The site on this HTH arsR-type domain-containing protein posed a problem of mixed chemistry. Greasy side chains from its helices and a neighbouring strand lay among serines, asparagines and exposed backbone. Covering such a surface means burying the hydrocarbon while finding hydrogen-bond partners for the polar groups that lose their water.

The target's sequence: MKEVHILNSLEEINIVSDPIRLKIIMTLGTSPKNAQDLSDAIGVSRSKIHYHLKILEQNKIIEVVDTELINGITQKYFLPVAKAFIPNSEIFNKNVEEKVFSFKISGKSYKSFEKELNDLIKKYSQNDDTQESFQVQIYKLS

The starting design, a minibinder of 63 residues: SEMRELLSALRRIAKEMPNPGRRREVLRLIDEAEKVLDETGDDNNPEFQRYLQAIFARSVFPQ

The two are predicted to dock like this:
Amino acid sequence: MKEVHILNSLEEINIVSDPIRLKIIMTLGTSPKNAQDLSDAIGVSRSKIHYHLKILEQNKIIEVVDTELINGITQKYFLPVAKAFIPNSEIFNKNVEEKVFSFKISGKSYKSFEKELNDLIKKYSQNDDTQESFQVQIYKLS
Amino acid sequence: SEMRELLSALRRIAKEMPNPGRRREVLRLIDEAEKVLDETGDDNNPEFQRYLQAIFARSVFPQ
Repeated sequence: MKEVHILNSLEEINIVSDPIRLKIIMTLGTSPKNAQDLSDAIGVSRSKIHYHLKILEQNKIIEVVDTELINGITQKYFLPVAKAFIPNSEIFNKNVEEKVFSFKISGKSYKSFEKELNDLIKKYSQNDDTQESFQVQIYKLS
Repeated sequence: SEMRELLSALRRIAKEMPNPGRRREVLRLIDEAEKVLDETGDDNNPEFQRYLQAIFARSVFPQ
């Protein structure tokens, strides 16, 4: 399970945004569950859960992580592919105002820079509900 | 329109956010973005784009 999965199209966003599919993703969390578990937790028929699980799996939002034989029937256990899902703003907002930093640095100095950047991010990161989410990307241009 | 479909999808995601403060803020931002879009008809409008950016920055599910 990766930390973040980027939603790169309106179709992918629509798939995730369905109220039942959102509840499935949230209910799974980091604990593998089968269709019966999800039906019980969400209060939706197993047939509807199975329908939505198929859509999520086909679109690679969830994956099968285990199977178990229960009463002669194979049960699939699912997890989301990531802990968090983030829509890609660059596809939908071509006039996005961004902070852009350009620099030249040796490969040796870059390793130290990356470590210090990670430490700085940890220093200012807080575990409370008022935090805003930020993303830093670094591209090597040459 | 594709942009209104996007805002509708983001609203559905926001409604299921577990943090009530973030949920309220994202829903408010979507309302403001729709208002600007209704008034201008222009999804390239700078004010609309600022709201859209703020919505995307906060659309981390299920955080």

All structures and effects on binding described here were computed by a prediction model, not measured in a laboratory. A script chose the edits, making each mutant from the baseline, the best design up to that point.

## Mutant 1: A9Q and F61I

Together, A9Q and F61I brought a large predicted loss. The binder's A9, in helix 1, had grazed target I13, N14 and S17. Its F61, in the tail loop, had nestled against target L22, I25 and M26 and made a backbone-to-backbone hydrogen bond with F85. The model could not place the mutant reliably, so crowding by glutamine, loss of the aromatic ring, or both could have been responsible.

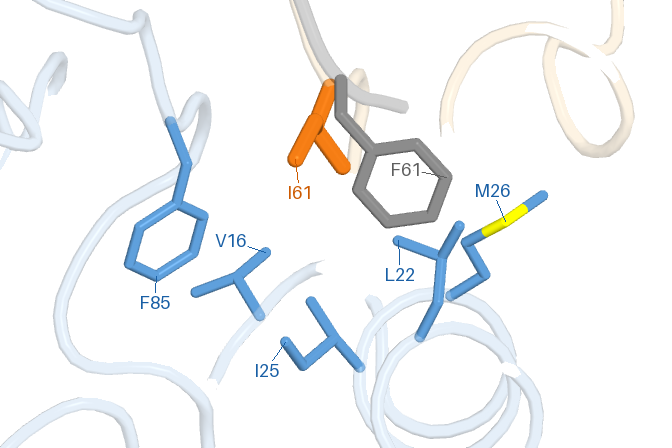
The F61I edit, with the old side chain in gray, the new one in orange, and target V16, L22, I25, M26 and F85 in blue. Here and below, any dashes link polar atoms that lie close in one sampled model; the text goes by what most predictions agree on, which may be fewer bonds.

## Mutant 2: F56I

With F56I, predicted binding was essentially unchanged, and the edit was not kept. In binder helix 3, phenylalanine had lain across target P87, N88, S89 and F92, whereas isoleucine held only S89. New contacts may have compensated: binder L6 reached target I13, and binder F61 reached target L7 and V16. The ring at 56 appeared dispensable.

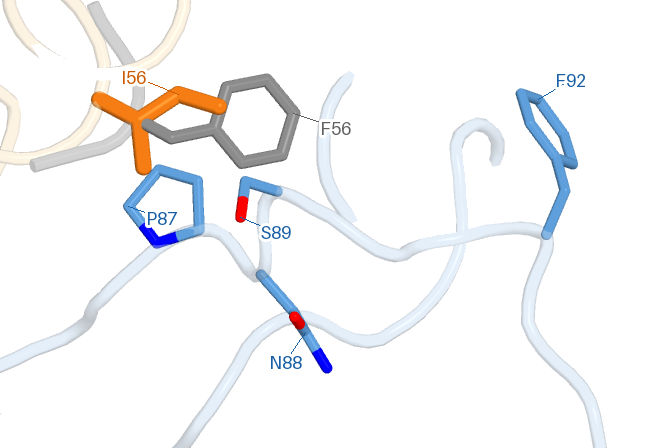
F56I beside target P87, N88, S89 and F92.

## Mutant 3: R12V and E16Q

The modelled interface deteriorated sharply with R12V and E16Q. In binder helix 1, R12 had hydrogen-bonded to target N14 and S17, while E16 had leaned on target L22. No dependable complex emerged for the mutant. Valine has neither arginine's reach nor its hydrogen-bonding groups, a plausible cause, although the two edits could not be separated.

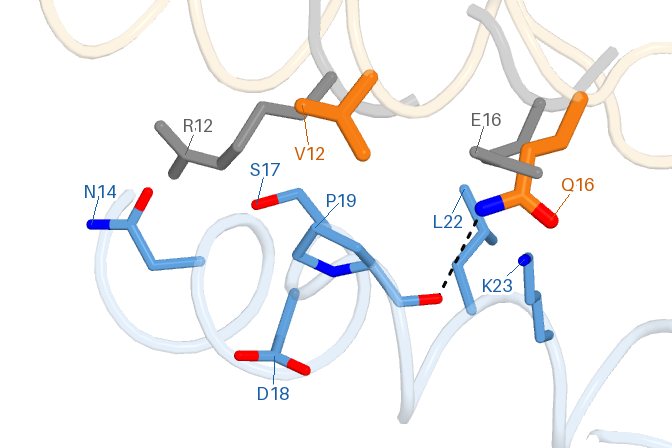
R12V and E16Q with target N14, S17, L22 and K23.

## Mutant 4: E16K

E16K made the design far less likely to bind, by the model. The binder's glutamate had rested against target L22, but with lysine the binder's placement became uncertain. Since target K23 lay next door, the charge reversal may have set two positive groups against each other.

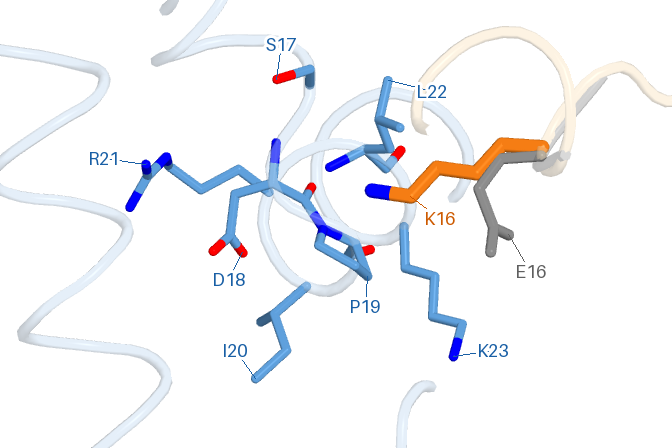
E16K laid onto the earlier design's pose, with the target stretch from S17 to K23.

## Mutant 5: A9G

Predicted binding was much weaker with A9G. The binder's alanine had made only glancing contact with target I13, N14 and S17, yet without its methyl group the model found no convincing complex. Glycine makes helices more flexible, so the edit may have loosened helix 1 as well as leaving a small gap at the interface.

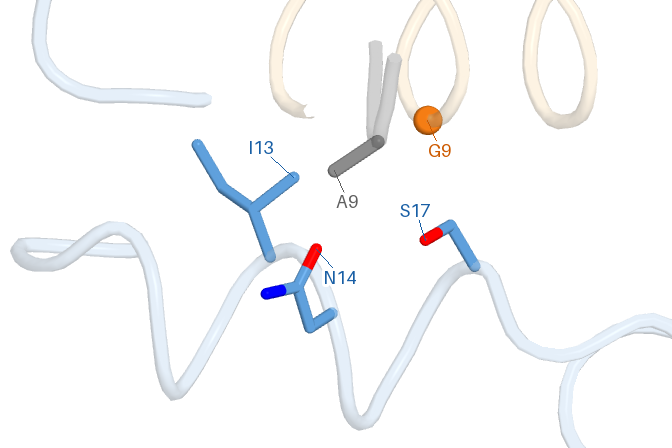
A9G facing target I13, N14 and S17.

## Mutant 6: R58E

R58E gave a predicted loss. Neither arginine nor glutamate at this position in binder helix 3 touched the target consistently, so the contacts did not explain the result. A longer-range effect of reversing the charge was one possibility.

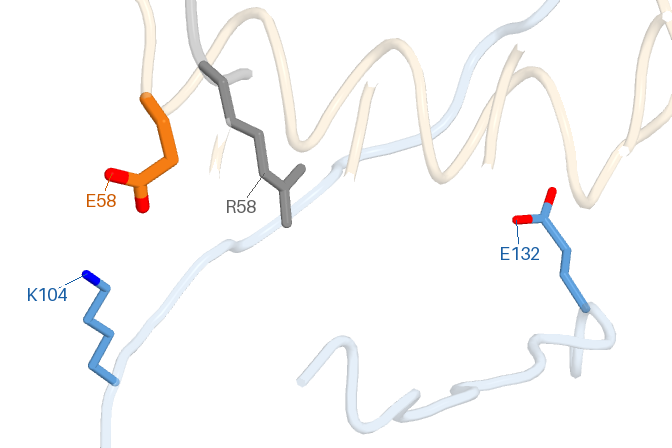
R58E shown with target K104 and E132.

## Mutant 7: E2A

E2A reduced predicted binding. Near the start of binder helix 1, glutamate had lain against target L10, which the shorter alanine only brushed. Binder M3 and L52 picked up target F92, and binder L6 picked up target I13, without making up the difference. Glutamate's hydrocarbon stem may have been useful cover for the target leucine.

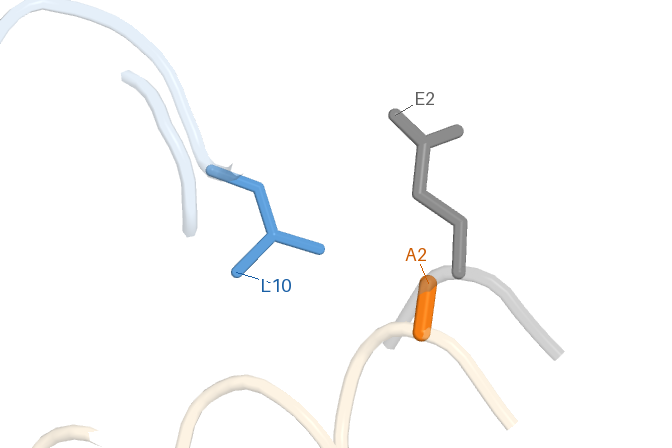
E2A next to target L10.

## Mutant 8: Q49D and Q53M

A large predicted loss followed Q49D and Q53M. From binder helix 3, Q49 had hydrogen-bonded to target N93, and Q53 had rested on target V96. The mutant's position was too uncertain to assign contacts. Aspartate is shorter than glutamine and its charged side chain cannot donate a hydrogen bond, which might have broken the N93 link, but the methionine could also have contributed.

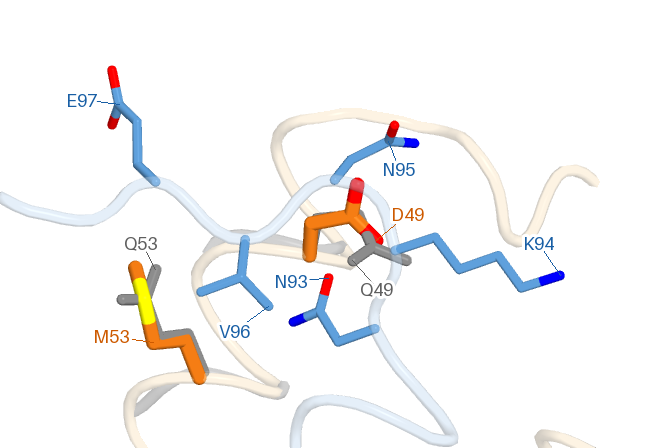
Q49D and Q53M laid onto the earlier design's pose, with target N93 through E97.

## Mutant 9: R12A

With R12A, predicted binding was greatly reduced. Alanine removed the binder side chain that had lain along target S17 and hydrogen-bonded to both it and N14, and the model no longer settled on a trustworthy complex. This edit isolated R12, suggesting that its long reach and polar tip helped fix helix 1 against the target.

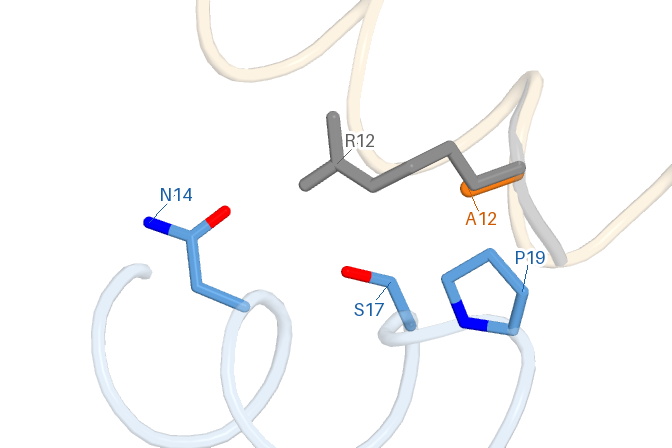
R12A superimposed on the earlier design's pose, with target N14, S17 and P19.

## Mutant 10: E16G

The modelled interface deteriorated with E16G. Where glutamate had met target L22, glycine merely skimmed target M26. Binder I13 also lost L22, although binder F61 gained target V16. Removing the side chain probably left L22 less well covered, and may have frayed the end of binder helix 1.

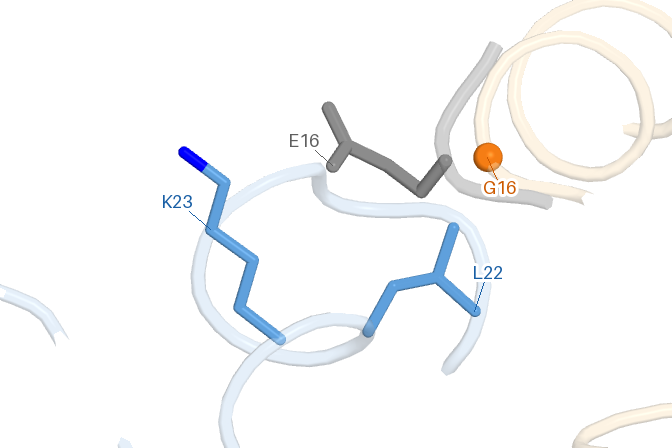
E16G beside target L22 and K23.

## Mutant 11: A9Q and Q49Y

Combining A9Q with Q49Y made predicted binding much weaker. Binder A9 had sat lightly against target I13, N14 and S17, and binder Q49 had hydrogen-bonded to target N93. Both replacements added bulk, and either might have pushed the partners apart, but there was no reliable complex in which to check.

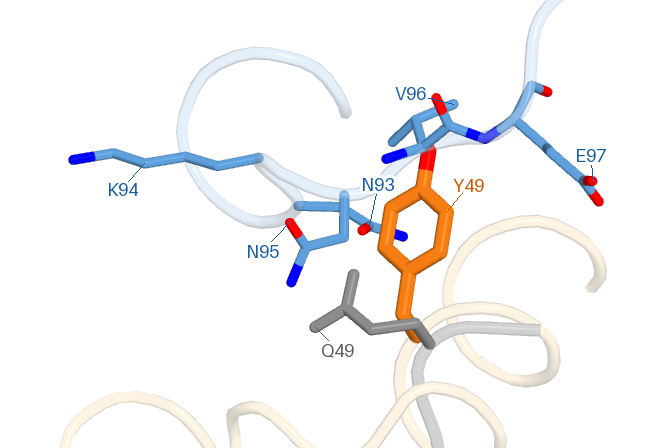
Q49Y laid onto the earlier design's pose, with target N93 through E97.

## Mutant 12: R22K and F56G

R22K with F56G left the design less likely to bind, by the model. Position 22, in binder helix 2, had no lasting target contact before or after. Glycine at 56 gave up the ring's spread over target P87, N88, S89 and F92, retaining only a faint touch on F92. Binder L6 gained target I91, and binder L10 and L52 gained F92. The missing side chain at 56 seemed the likelier cause, though it was not tested alone.

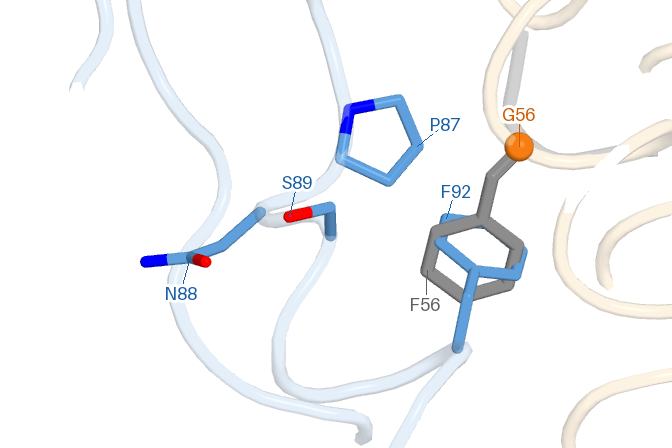
F56G with target P87, N88, S89 and F92.

## Mutant 13: E16R

Predicted binding was weaker with E16R. Arginine kept glutamate's contact with target L22 but brought a positive charge close to target K23, and binder I13 slipped off L22. Alongside E16K, this pointed to charge repulsion. The starting design remained the baseline.

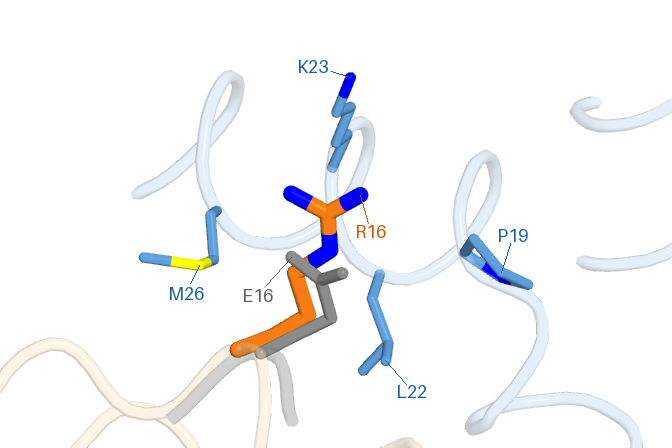
E16R among target P19, L22, K23 and M26.

## Mutant 14: S59F

S59F brought a large predicted gain and became the baseline. In the binder's tail loop, both serine and phenylalanine touched target P87, but an aromatic ring offers proline a much broader nonpolar face, a pairing common in proteins. Binder I13 also gained target V16. The benefit plausibly came from making more of an existing contact.

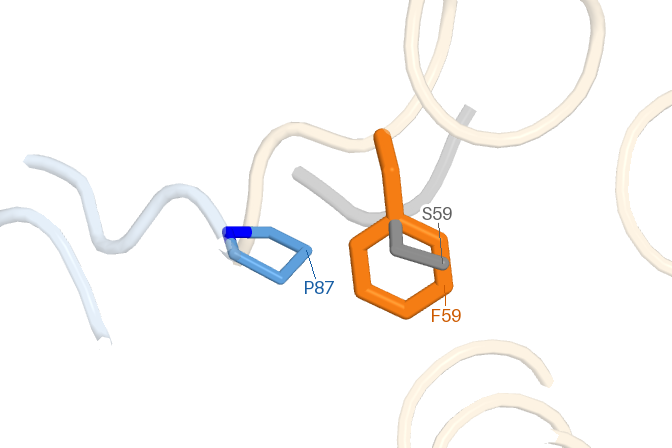
S59F against target P87.

## Mutant 15: E2D and A9Q

Adding E2D and A9Q to the new baseline greatly reduced predicted binding. Binder E2 had covered target L10, and binder A9 had grazed target I13, N14 and S17, but the mutant could not be positioned with confidence. A9Q had now accompanied a large predicted loss with three different partner edits. That suggested too little room for glutamine, although the edit was never isolated.

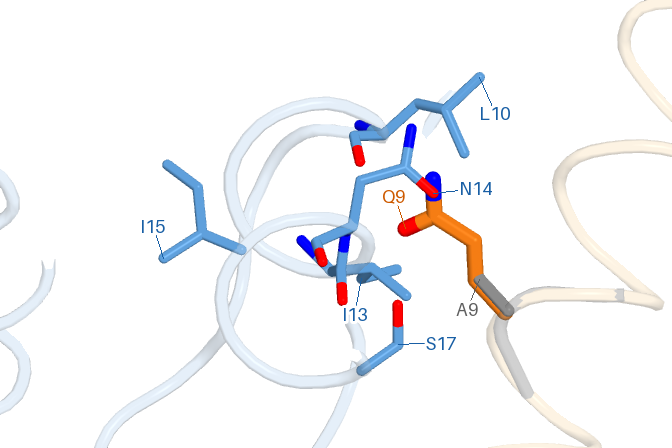
A9Q overlaid on the earlier design's pose, with target L10, I13, N14, I15 and S17.

## Mutant 16: F56K

The modelled interface improved with F56K, which was carried forward alongside S59F. In the baseline, binder F56 had touched target P87 and S89. Lysine lay against target S89 and F92 and made a backbone hydrogen bond to Y139. Elsewhere, binder L6 gained target I91, binder L10 gained target F92, and binder Q63 hydrogen-bonded to the backbone of target S142. Lysine's long stem probably supplied nonpolar contact while letting the tail settle against more of the target.

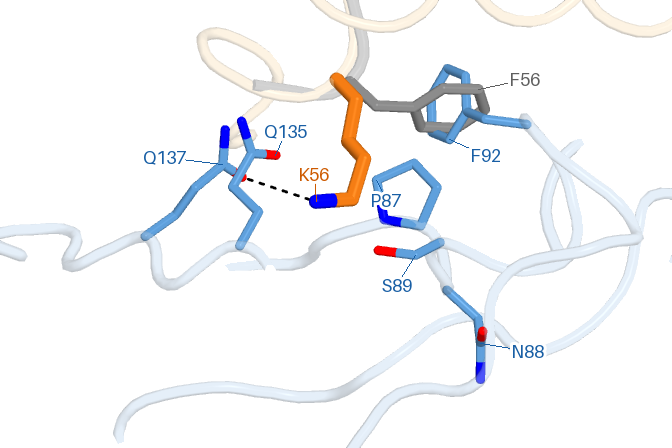
F56K with target P87, N88, S89, F92, Q135 and Q137.

## Mutant 17: E16A and Q53F

Predicted binding was stronger with E16A and Q53F, and both were kept. Alanine preserved the contact with target L22, suggesting that this job did not require a negative charge. Binder Q53 had only brushed target N93 and Q135, whereas phenylalanine settled against Q135, and binder L10 gained target I13. Alanine's preference for helices and the ring's broad surface could each have helped, so neither edit could take sole credit.

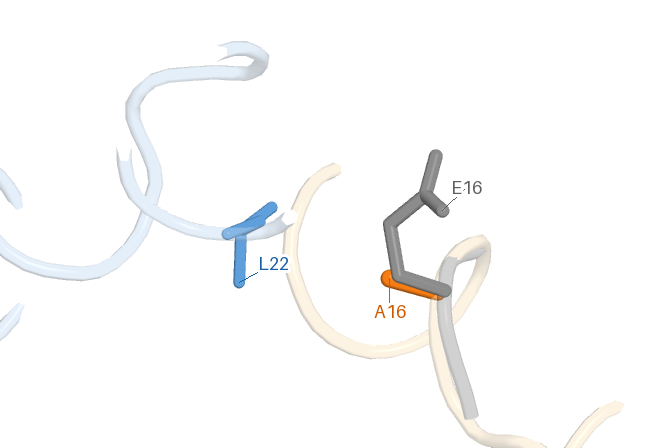
E16A beside target L22.

## What the predictions favored

The best design overall carried E16A, Q53F, F56K and S59F, with a confidently modelled interface and much stronger predicted binding than the start.

Its sequence: SEMRELLSALRRIAKAMPNPGRRREVLRLIDEAEKVLDETGDDNNPEFQRYLFAIKARFVFPQ

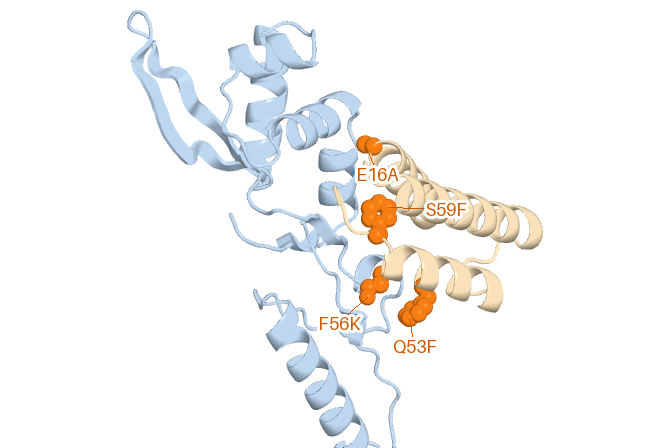
The whole final complex, with the target in pale blue, the binder in pale orange, and the side chains changed by E16A, Q53F, F56K and S59F as orange spheres.

Along binder helix 1, the predictions favored a nonpolar face with a polar edge. Binder L6, L10 and I13 covered hydrophobic target residues, while E5 and R12 hydrogen-bonded to target N14 and S17, respectively. Arginine at 12 and alanine at 9 mattered greatly, and glutamate at 2 was preferred over alanine. Position 16 suited a side chain, such as alanine or glutamate, that touched target L22 without bringing positive charge toward K23.

In binder helix 3, the favored arrangement kept Q49 hydrogen-bonded to target N93, set F53 against target Q135, and gathered L52, I55 and K56 around target F92. Position 56 did not need a ring, and its lysine formed a salt bridge with target E98 in the final model. In the tail, the clearest predicted gain came from an aromatic ring at 59 against target P87. Nearby, binder F61 combined hydrophobic contact at target L22, I25 and M26 with backbone pairing to F85.

The predictions argued against glycine at binder positions 9 and 16, trimming E2 or R12 to alanine, positive charge at 16, and glutamate at 58. With less certainty, because the edits came in pairs, they also disfavored glutamine at 9, glycine at 56, and replacing Q49 or F61.